Fitting a nanobody to a DUF3783 domain

How can a binder cover a surface where greasy side chains sit among charged groups and backbone atoms that need hydrogen-bond partners? This site on a DUF3783 domain-containing protein from core chlorophytes poses that problem across helices, strands and loops. All structures and binding effects below are model predictions, and experiments might show something different.

Target sequence: MVRIDTDSSGGLGGTTENVFGPLAVLVVGFLPEEYQAFRAMMVDIEADMVKVVPCSKALLAGSLQQAMESEYPQYEQPPLGQRRALFLSGMYGSEVVELIAAYREAGLPPCAFAAAVPNNWQRNVKELSEAVWRDHAAMMAKQQQQPGGIEDSY

Starting nanobody: DVQLVESGGGLVQAGGSLRLSCAASGFTIIDYITYWGRQAPGKGREWVSGIAAGSDGTAYASSVKGRFTISRDNAKNTLYLQMNNLKPEDTALYYCVKVDRLIGPNTGLIITDLYWGQGTQVTVSS

The two are predicted to dock like this:
Amino acid sequence: MVRIDTDSSGGLGGTTENVFGPLAVLVVGFLPEEYQAFRAMMVDIEADMVKVVPCSKALLAGSLQQAMESEYPQYEQPPLGQRRALFLSGMYGSEVVELIAAYREAGLPPCAFAAAVPNNWQRNVKELSEAVWRDHAAMMAKQQQQPGGIEDSY
Amino acid sequence: DVQLVESGGGLVQAGGSLRLSCAASGFTIIDYITYWGRQAPGKGREWVSGIAAGSDGTAYASSVKGRFTISRDNAKNTLYLQMNNLKPEDTALYYCVKVDRLIGPNTGLIITDLYWGQGTQVTVSS
Repeated sequence: MVRIDTDSSGGLGGTTENVFGPLAVLVVGFLPEEYQAFRAMMVDIEADMVKVVPCSKALLAGSLQQAMESEYPQYEQPPLGQRRALFLSGMYGSEVVELIAAYREAGLPPCAFAAAVPNNWQRNVKELSEAVWRDHAAMMAKQQQQPGGIEDSY
Repeated sequence: DVQLVESGGGLVQAGGSLRLSCAASGFTIIDYITYWGRQAPGKGREWVSGIAAGSDGTAYASSVKGRFTISRDNAKNTLYLQMNNLKPEDTALYYCVKVDRLIGPNTGLIITDLYWGQGTQVTVSS
């Protein structure tokens, strides 16, 4: 991932895309080899400026903000049954698309993707991850009925 | 109806250039993230380059950075990929994608609906 020159451009088209939170990714529910593969993918797309935060048991108990602002987090194997989720913070839309595409091309296991937004910033990480997965499962069921996009009703 | 029609592919010698076009209909191209992907024979799909909604923000895969340039003409509702210094490993079916990216306001769930073109073949000979 190459940081594009956007914020200094002002009126050149960068002003319609709001960026929330610090430039970071919270990695929830990844086994050691999965986490290592994700880290390798981030290097391969040149996203080494993005802070990668492995979600420990302690971080699960805190807020999304606390996790995203964590300094020097240490990898810890997730609790049994913790579903995989990636929380993306501080990224432009093109960077989000690049990351998700690279994730899928790397053959990494399925996960839910979520952005840091004002309404989830103070939410508990464990509770938020469960809520994201419920919404993700609902959307996956809908997409299987209407693959390829927008509903065709008139 | 959303439609994406790619053109401009063909056979070119290594070191050559091509300009791909993706004519969009059924939506206004500036309002959505759009990108070019490619698929070489016997390989998975590779993200190549994307352009942001509502801005000129662009991103490139490391394999094409400095050689390829994505652009958009909003008046023609068309996405472009200028490909310079082509290499045999650039041989692939190139397709454009519209991303309907939604972010749930409460959980932040990223919802992506992808709309694909049929693609245009690029073949680079040595």

The nanobody binds mainly through its CDR3 loop, which lies along a target strand and the adjacent helices. Mutations always refer to the binder, and each candidate is made from, and compared with, the best design so far.

What does L109Q do in CDR3? Its predicted effect is negative. Leucine rests against the target's helical D135 and H136, whereas the glutamine candidate cannot be placed reliably. A polar amide may be a poor substitute for that nonpolar packing.

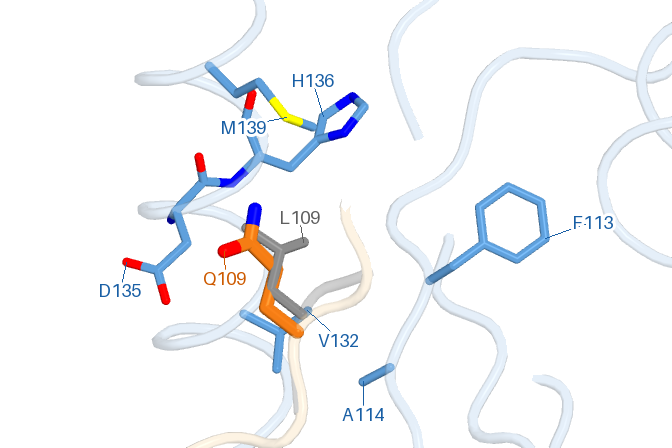
L109Q near target D135, H136 and M139, with the old side chain gray, the new one orange and target residues blue. Each close-up shows one of several predicted models, with close polar atoms joined by dashes; the text follows the consensus of the predictions, so the two can differ.

How does L114E fare, further along CDR3? The predicted effect is positive, and the mutation is kept. Leucine only grazes target G148; glutamate finds no steady partner, and the binder shifts. Exposing a charge to water may be preferable to exposing leucine, but the contacts do not explain the gain.

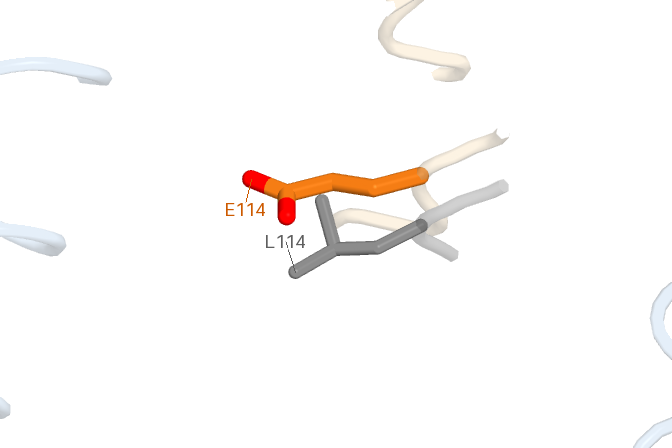
L114E, with no target residue close enough to draw.

What about Y115H next door? This is neutral in the prediction and is not kept. Tyrosine leans on target D152 while histidine makes no lasting contact, suggesting that this packing contributes little here.

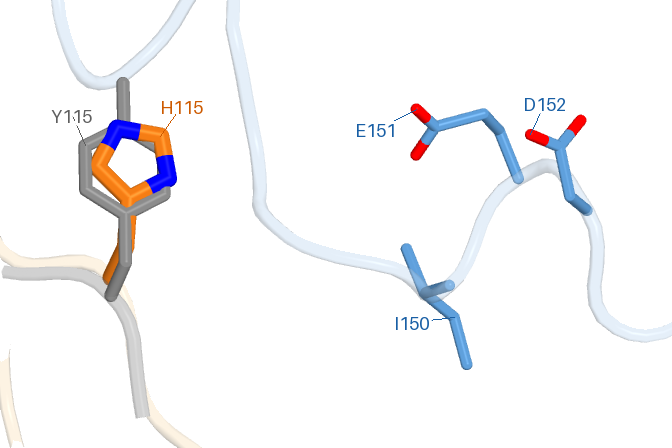
Y115H near target I150, E151 and D152.

What happens with L109P? A strongly negative effect is predicted. Leucine's packing against target D135 and H136 gives way to an uncertain binding arrangement. Proline restricts the backbone and lacks an amide hydrogen, so it may also distort the loop.

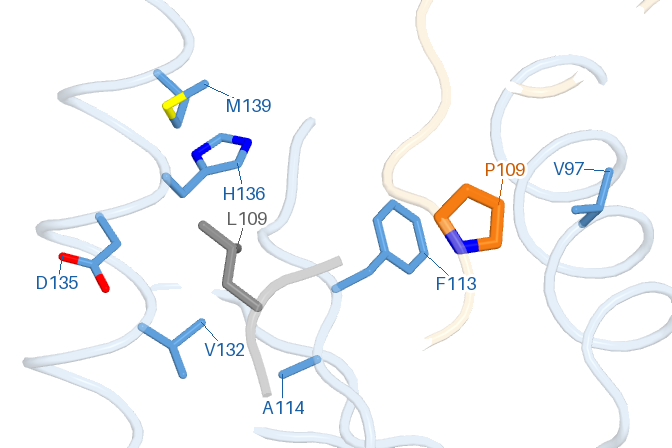
L109P laid onto the earlier design's pose, near target D135, H136 and M139.

How does the loop respond to G108Y? The predicted effect is strongly negative. Glycine forms a backbone-to-backbone hydrogen bond with A115 in the target strand, but with tyrosine no dependable pose emerges. The ring probably interferes with this close approach.

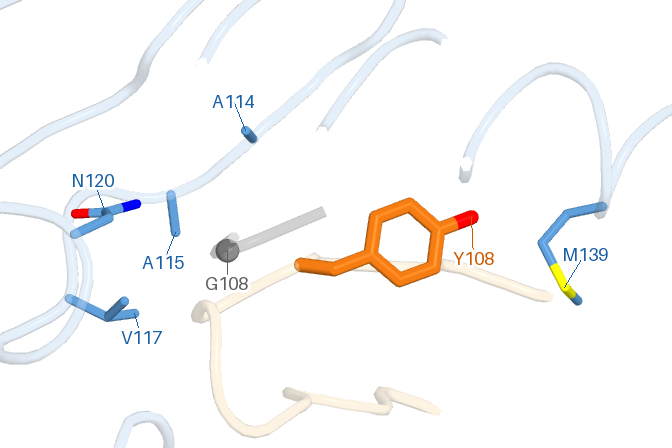
G108Y laid onto the earlier design's pose, near target A115, V117 and N120.

And V99Y, at the start of CDR3? Here the predicted effect is negative. Valine sits against the target's helical V97, while the tyrosine candidate has no convincing placement. A large ring may not suit this compact hydrophobic contact.

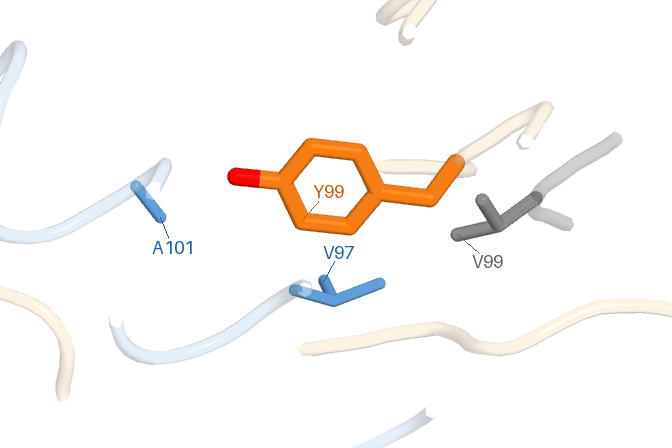
V99Y near target V97 and A101.

What comes of L109F+T112L, both in CDR3? The pair has a large positive predicted effect and joins L114E in the best design so far. Phenylalanine retains contact with target D135 and H136 and also reaches M139. Where threonine merely brushes target R104, leucine settles against V97 and I100.

Elsewhere, binder I33, R45 and W47 gain contacts with target S94, E151 and E105, respectively. Fuller hydrophobic coverage plausibly explains the gain, though neither mutation can be credited alone.

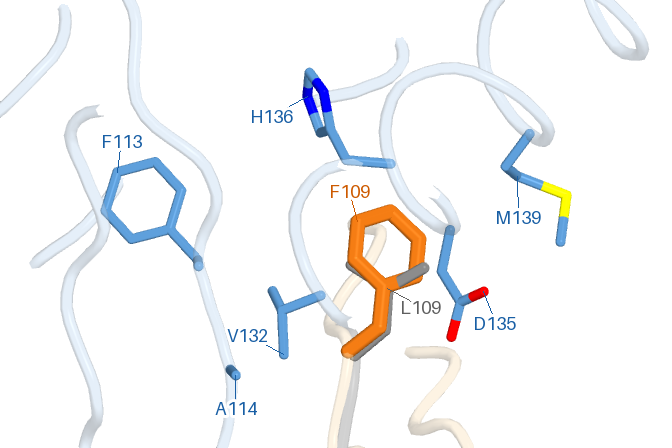
L109F near target D135, H136 and M139.

What does the smaller side chain of V99A do? Its predicted effect is strongly negative. Alanine scarcely reaches target V97, and the salt bridge from binder R45 to target E151 disappears. Taken with V99Y, this suggests that valine is about the size this spot accommodates.

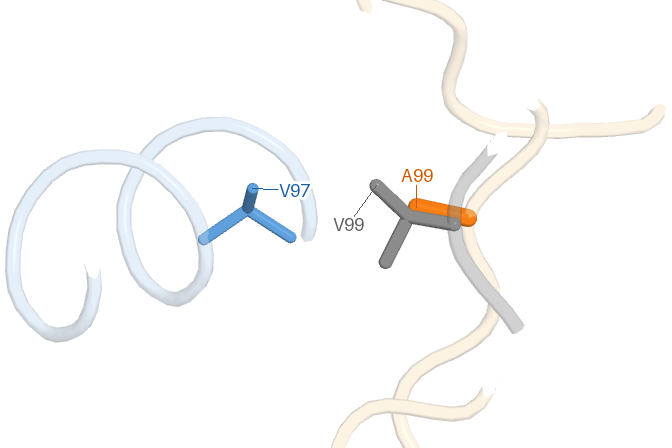
V99A beside target V97.

How does G108I+F109S turn out? Strongly negative, the model predicts. Isoleucine preserves the backbone bond to target A115 and adds packing against N120, A131 and V132. Serine hydrogen-bonds to target D135 but gives up phenylalanine's contacts with H136 and M139. The binder shifts, and its I103 leaves target A115. Either added bulk or the missing ring could be responsible.

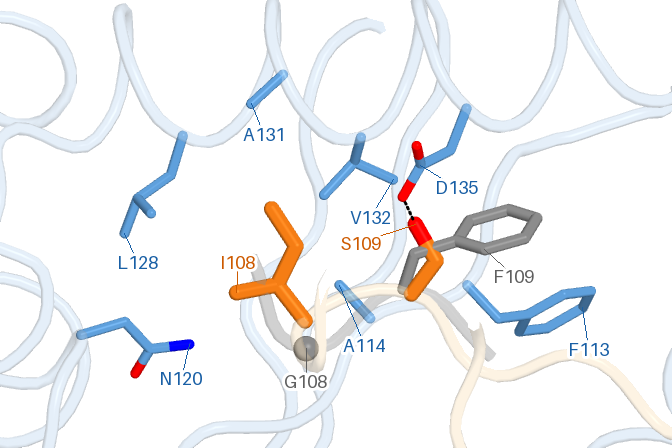
G108I+F109S near target N120, A131, V132 and D135.

What follows from A52T+G108Y, spanning CDR2 and CDR3? The predicted effect is large and negative. Beforehand, alanine skims target S94 and glycine bonds to the backbone of target A115; afterward, the binder cannot be positioned with confidence. The earlier G108Y result suggests tyrosine could account for this, leaving threonine's role unknown.

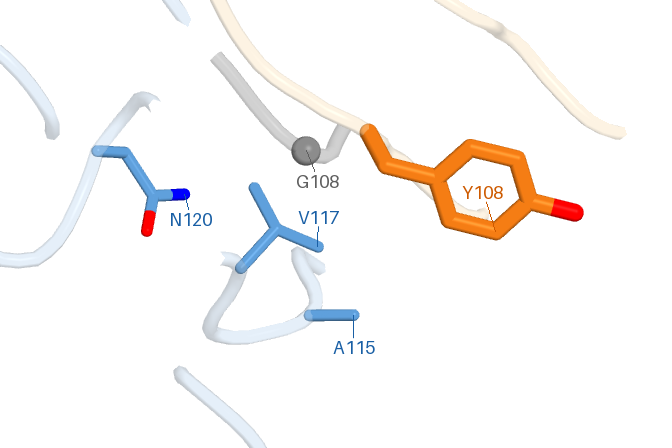
G108Y near target A115, V117 and N120.

What about Y35H+Y115R, in CDR1 and CDR3? Together they have a negative predicted effect. Position 35 trades packing against target V97 for packing and a hydrogen bond with Y154. Position 115 loses its hold on target G149 and I150. The pose changes and binder V99 also leaves V97, so uncovering that hydrophobic residue may be part of the cost.

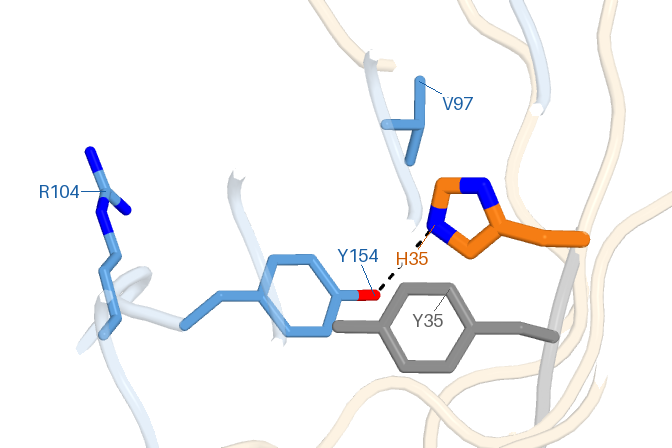
Y35H near target V97, R104 and Y154.

How does an aromatic ring behave in L112Y? The effect is predicted to be strongly negative. Tyrosine keeps leucine's target partners, V97 and I100, and adds R104. However, the binder moves, losing W47's hydrogen bond to target E105 and I110's packing against target V96. Accommodating the ring appears to cost contacts elsewhere.

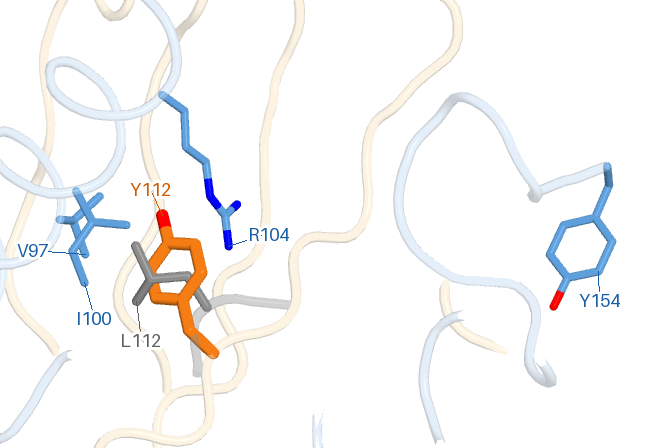
L112Y near target V97, I100, R104 and Y154.

What if Y35L removes a ring from CDR1? The model gives a strongly negative effect. Leucine hardly meets target V97, which tyrosine covers, and binder R45, D113 and Y115 lose contacts with the target's G149 to E151 loop. Hydrophobicity alone seems insufficient without tyrosine's reach.

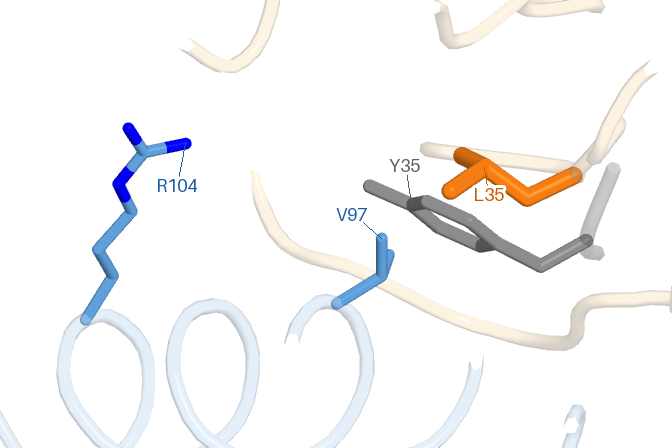
Y35L near target V97 and R104.

What does A52W bring to CDR2? It brings a large negative predicted effect. Tryptophan lies against target I4 and S94, where alanine only skims S94. Yet the binder shifts and loses contacts with target G149, I150 and E151, which may outweigh new packing here and at target L88 and V96.

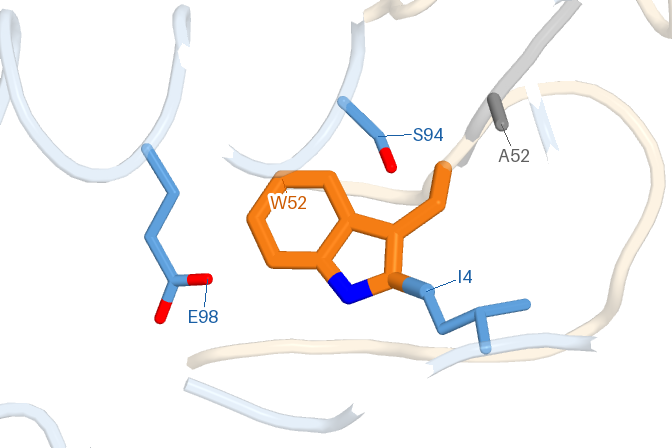
A52W near target I4, S94 and E98.

How does D113S fare in CDR3? Its predicted effect is strongly negative. Aspartate hydrogen-bonds to target Q143 and S153 and rests against I150, while serine only grazes I150, E151 and D152. The shorter, neutral side chain apparently cannot bridge the same polar partners.

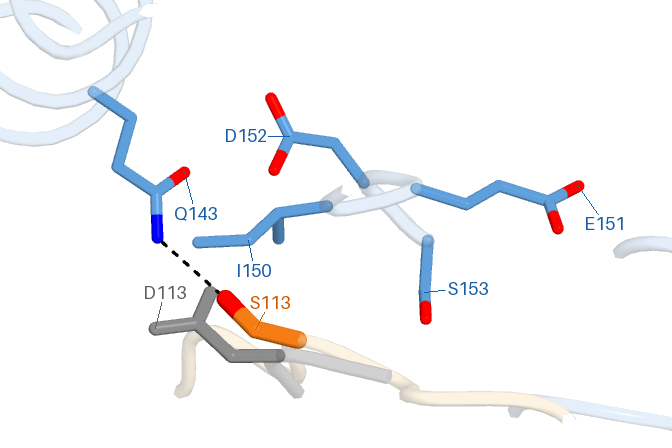
D113S near target Q143, I150 and S153.

What happens when P105E changes the middle of CDR3? A positive effect is predicted, and the mutation is carried forward. Both residues make a backbone hydrogen bond to target N119. Binder I111 gains packing against target H136, and binder E46 against target E105, although binder R45 loses its salt bridge to target E151. Releasing proline's constraint may let the loop settle, but the local contact does not explain the gain.

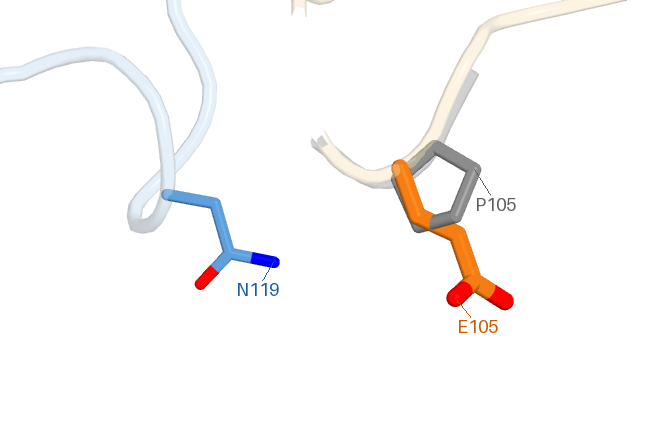
P105E beside target N119.

What does the charge reversal D56K do in CDR2? The predicted effect is strongly negative. Aspartate lightly touches target G14, and lysine makes similarly faint contact with target D7. Binder I33 loses target S94 while binder F109 gains target H136. These small changes leave the size of the penalty unexplained.

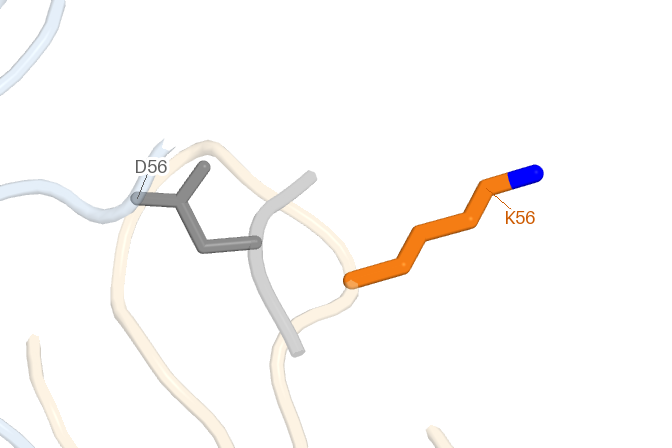
D56K with the old binder laid onto the new pose and no target residue close enough to draw.

The best design overall carries P105E+L109F+T112L+L114E. Its predicted effect relative to the start is strongly positive, and its interface is modelled with confidence.

Final nanobody: DVQLVESGGGLVQAGGSLRLSCAASGFTIIDYITYWGRQAPGKGREWVSGIAAGSDGTAYASSVKGRFTISRDNAKNTLYLQMNNLKPEDTALYYCVKVDRLIGENTGFIILDEYWGQGTQVTVSS

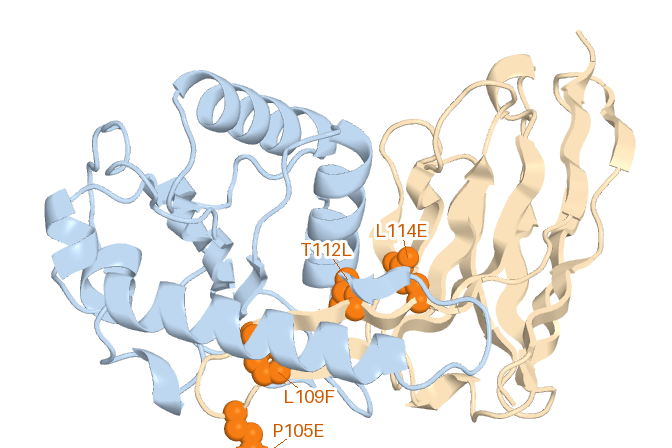
The whole final complex, with the target pale blue, the binder pale orange and the side chains that differ from the start as orange spheres.

The predictions favor a CDR3 that pairs its backbone with the target's and flanks those bonds with well-fitted hydrophobic groups. Binder G108 and I110 pair with target A115 and F113, while binder L112 and E114 pair with target Y154 and D152. Phenylalanine at 109 and leucine at 112 are favored together, reaching target M139 on one helix and V97 and I100 on another. Binder I33, the long aromatic Y35 and the compact V99 complete the cover over target V97.

Around that core, the predictions favor aspartate at 113 to bond with target Q143 and S153, and glutamate at 105 and 114. In the final model, binder E114 forms a salt bridge with target R104, despite lying near the like charge of target D152. The changes to avoid, on these predictions, are bulk at 108, tryptophan at 52, tyrosine at 99 or 112, proline or polar residues at 109, shorter side chains at 35, 99 or 113, and lysine at 56. An added contact is favored only when the rest of the interface stays well seated.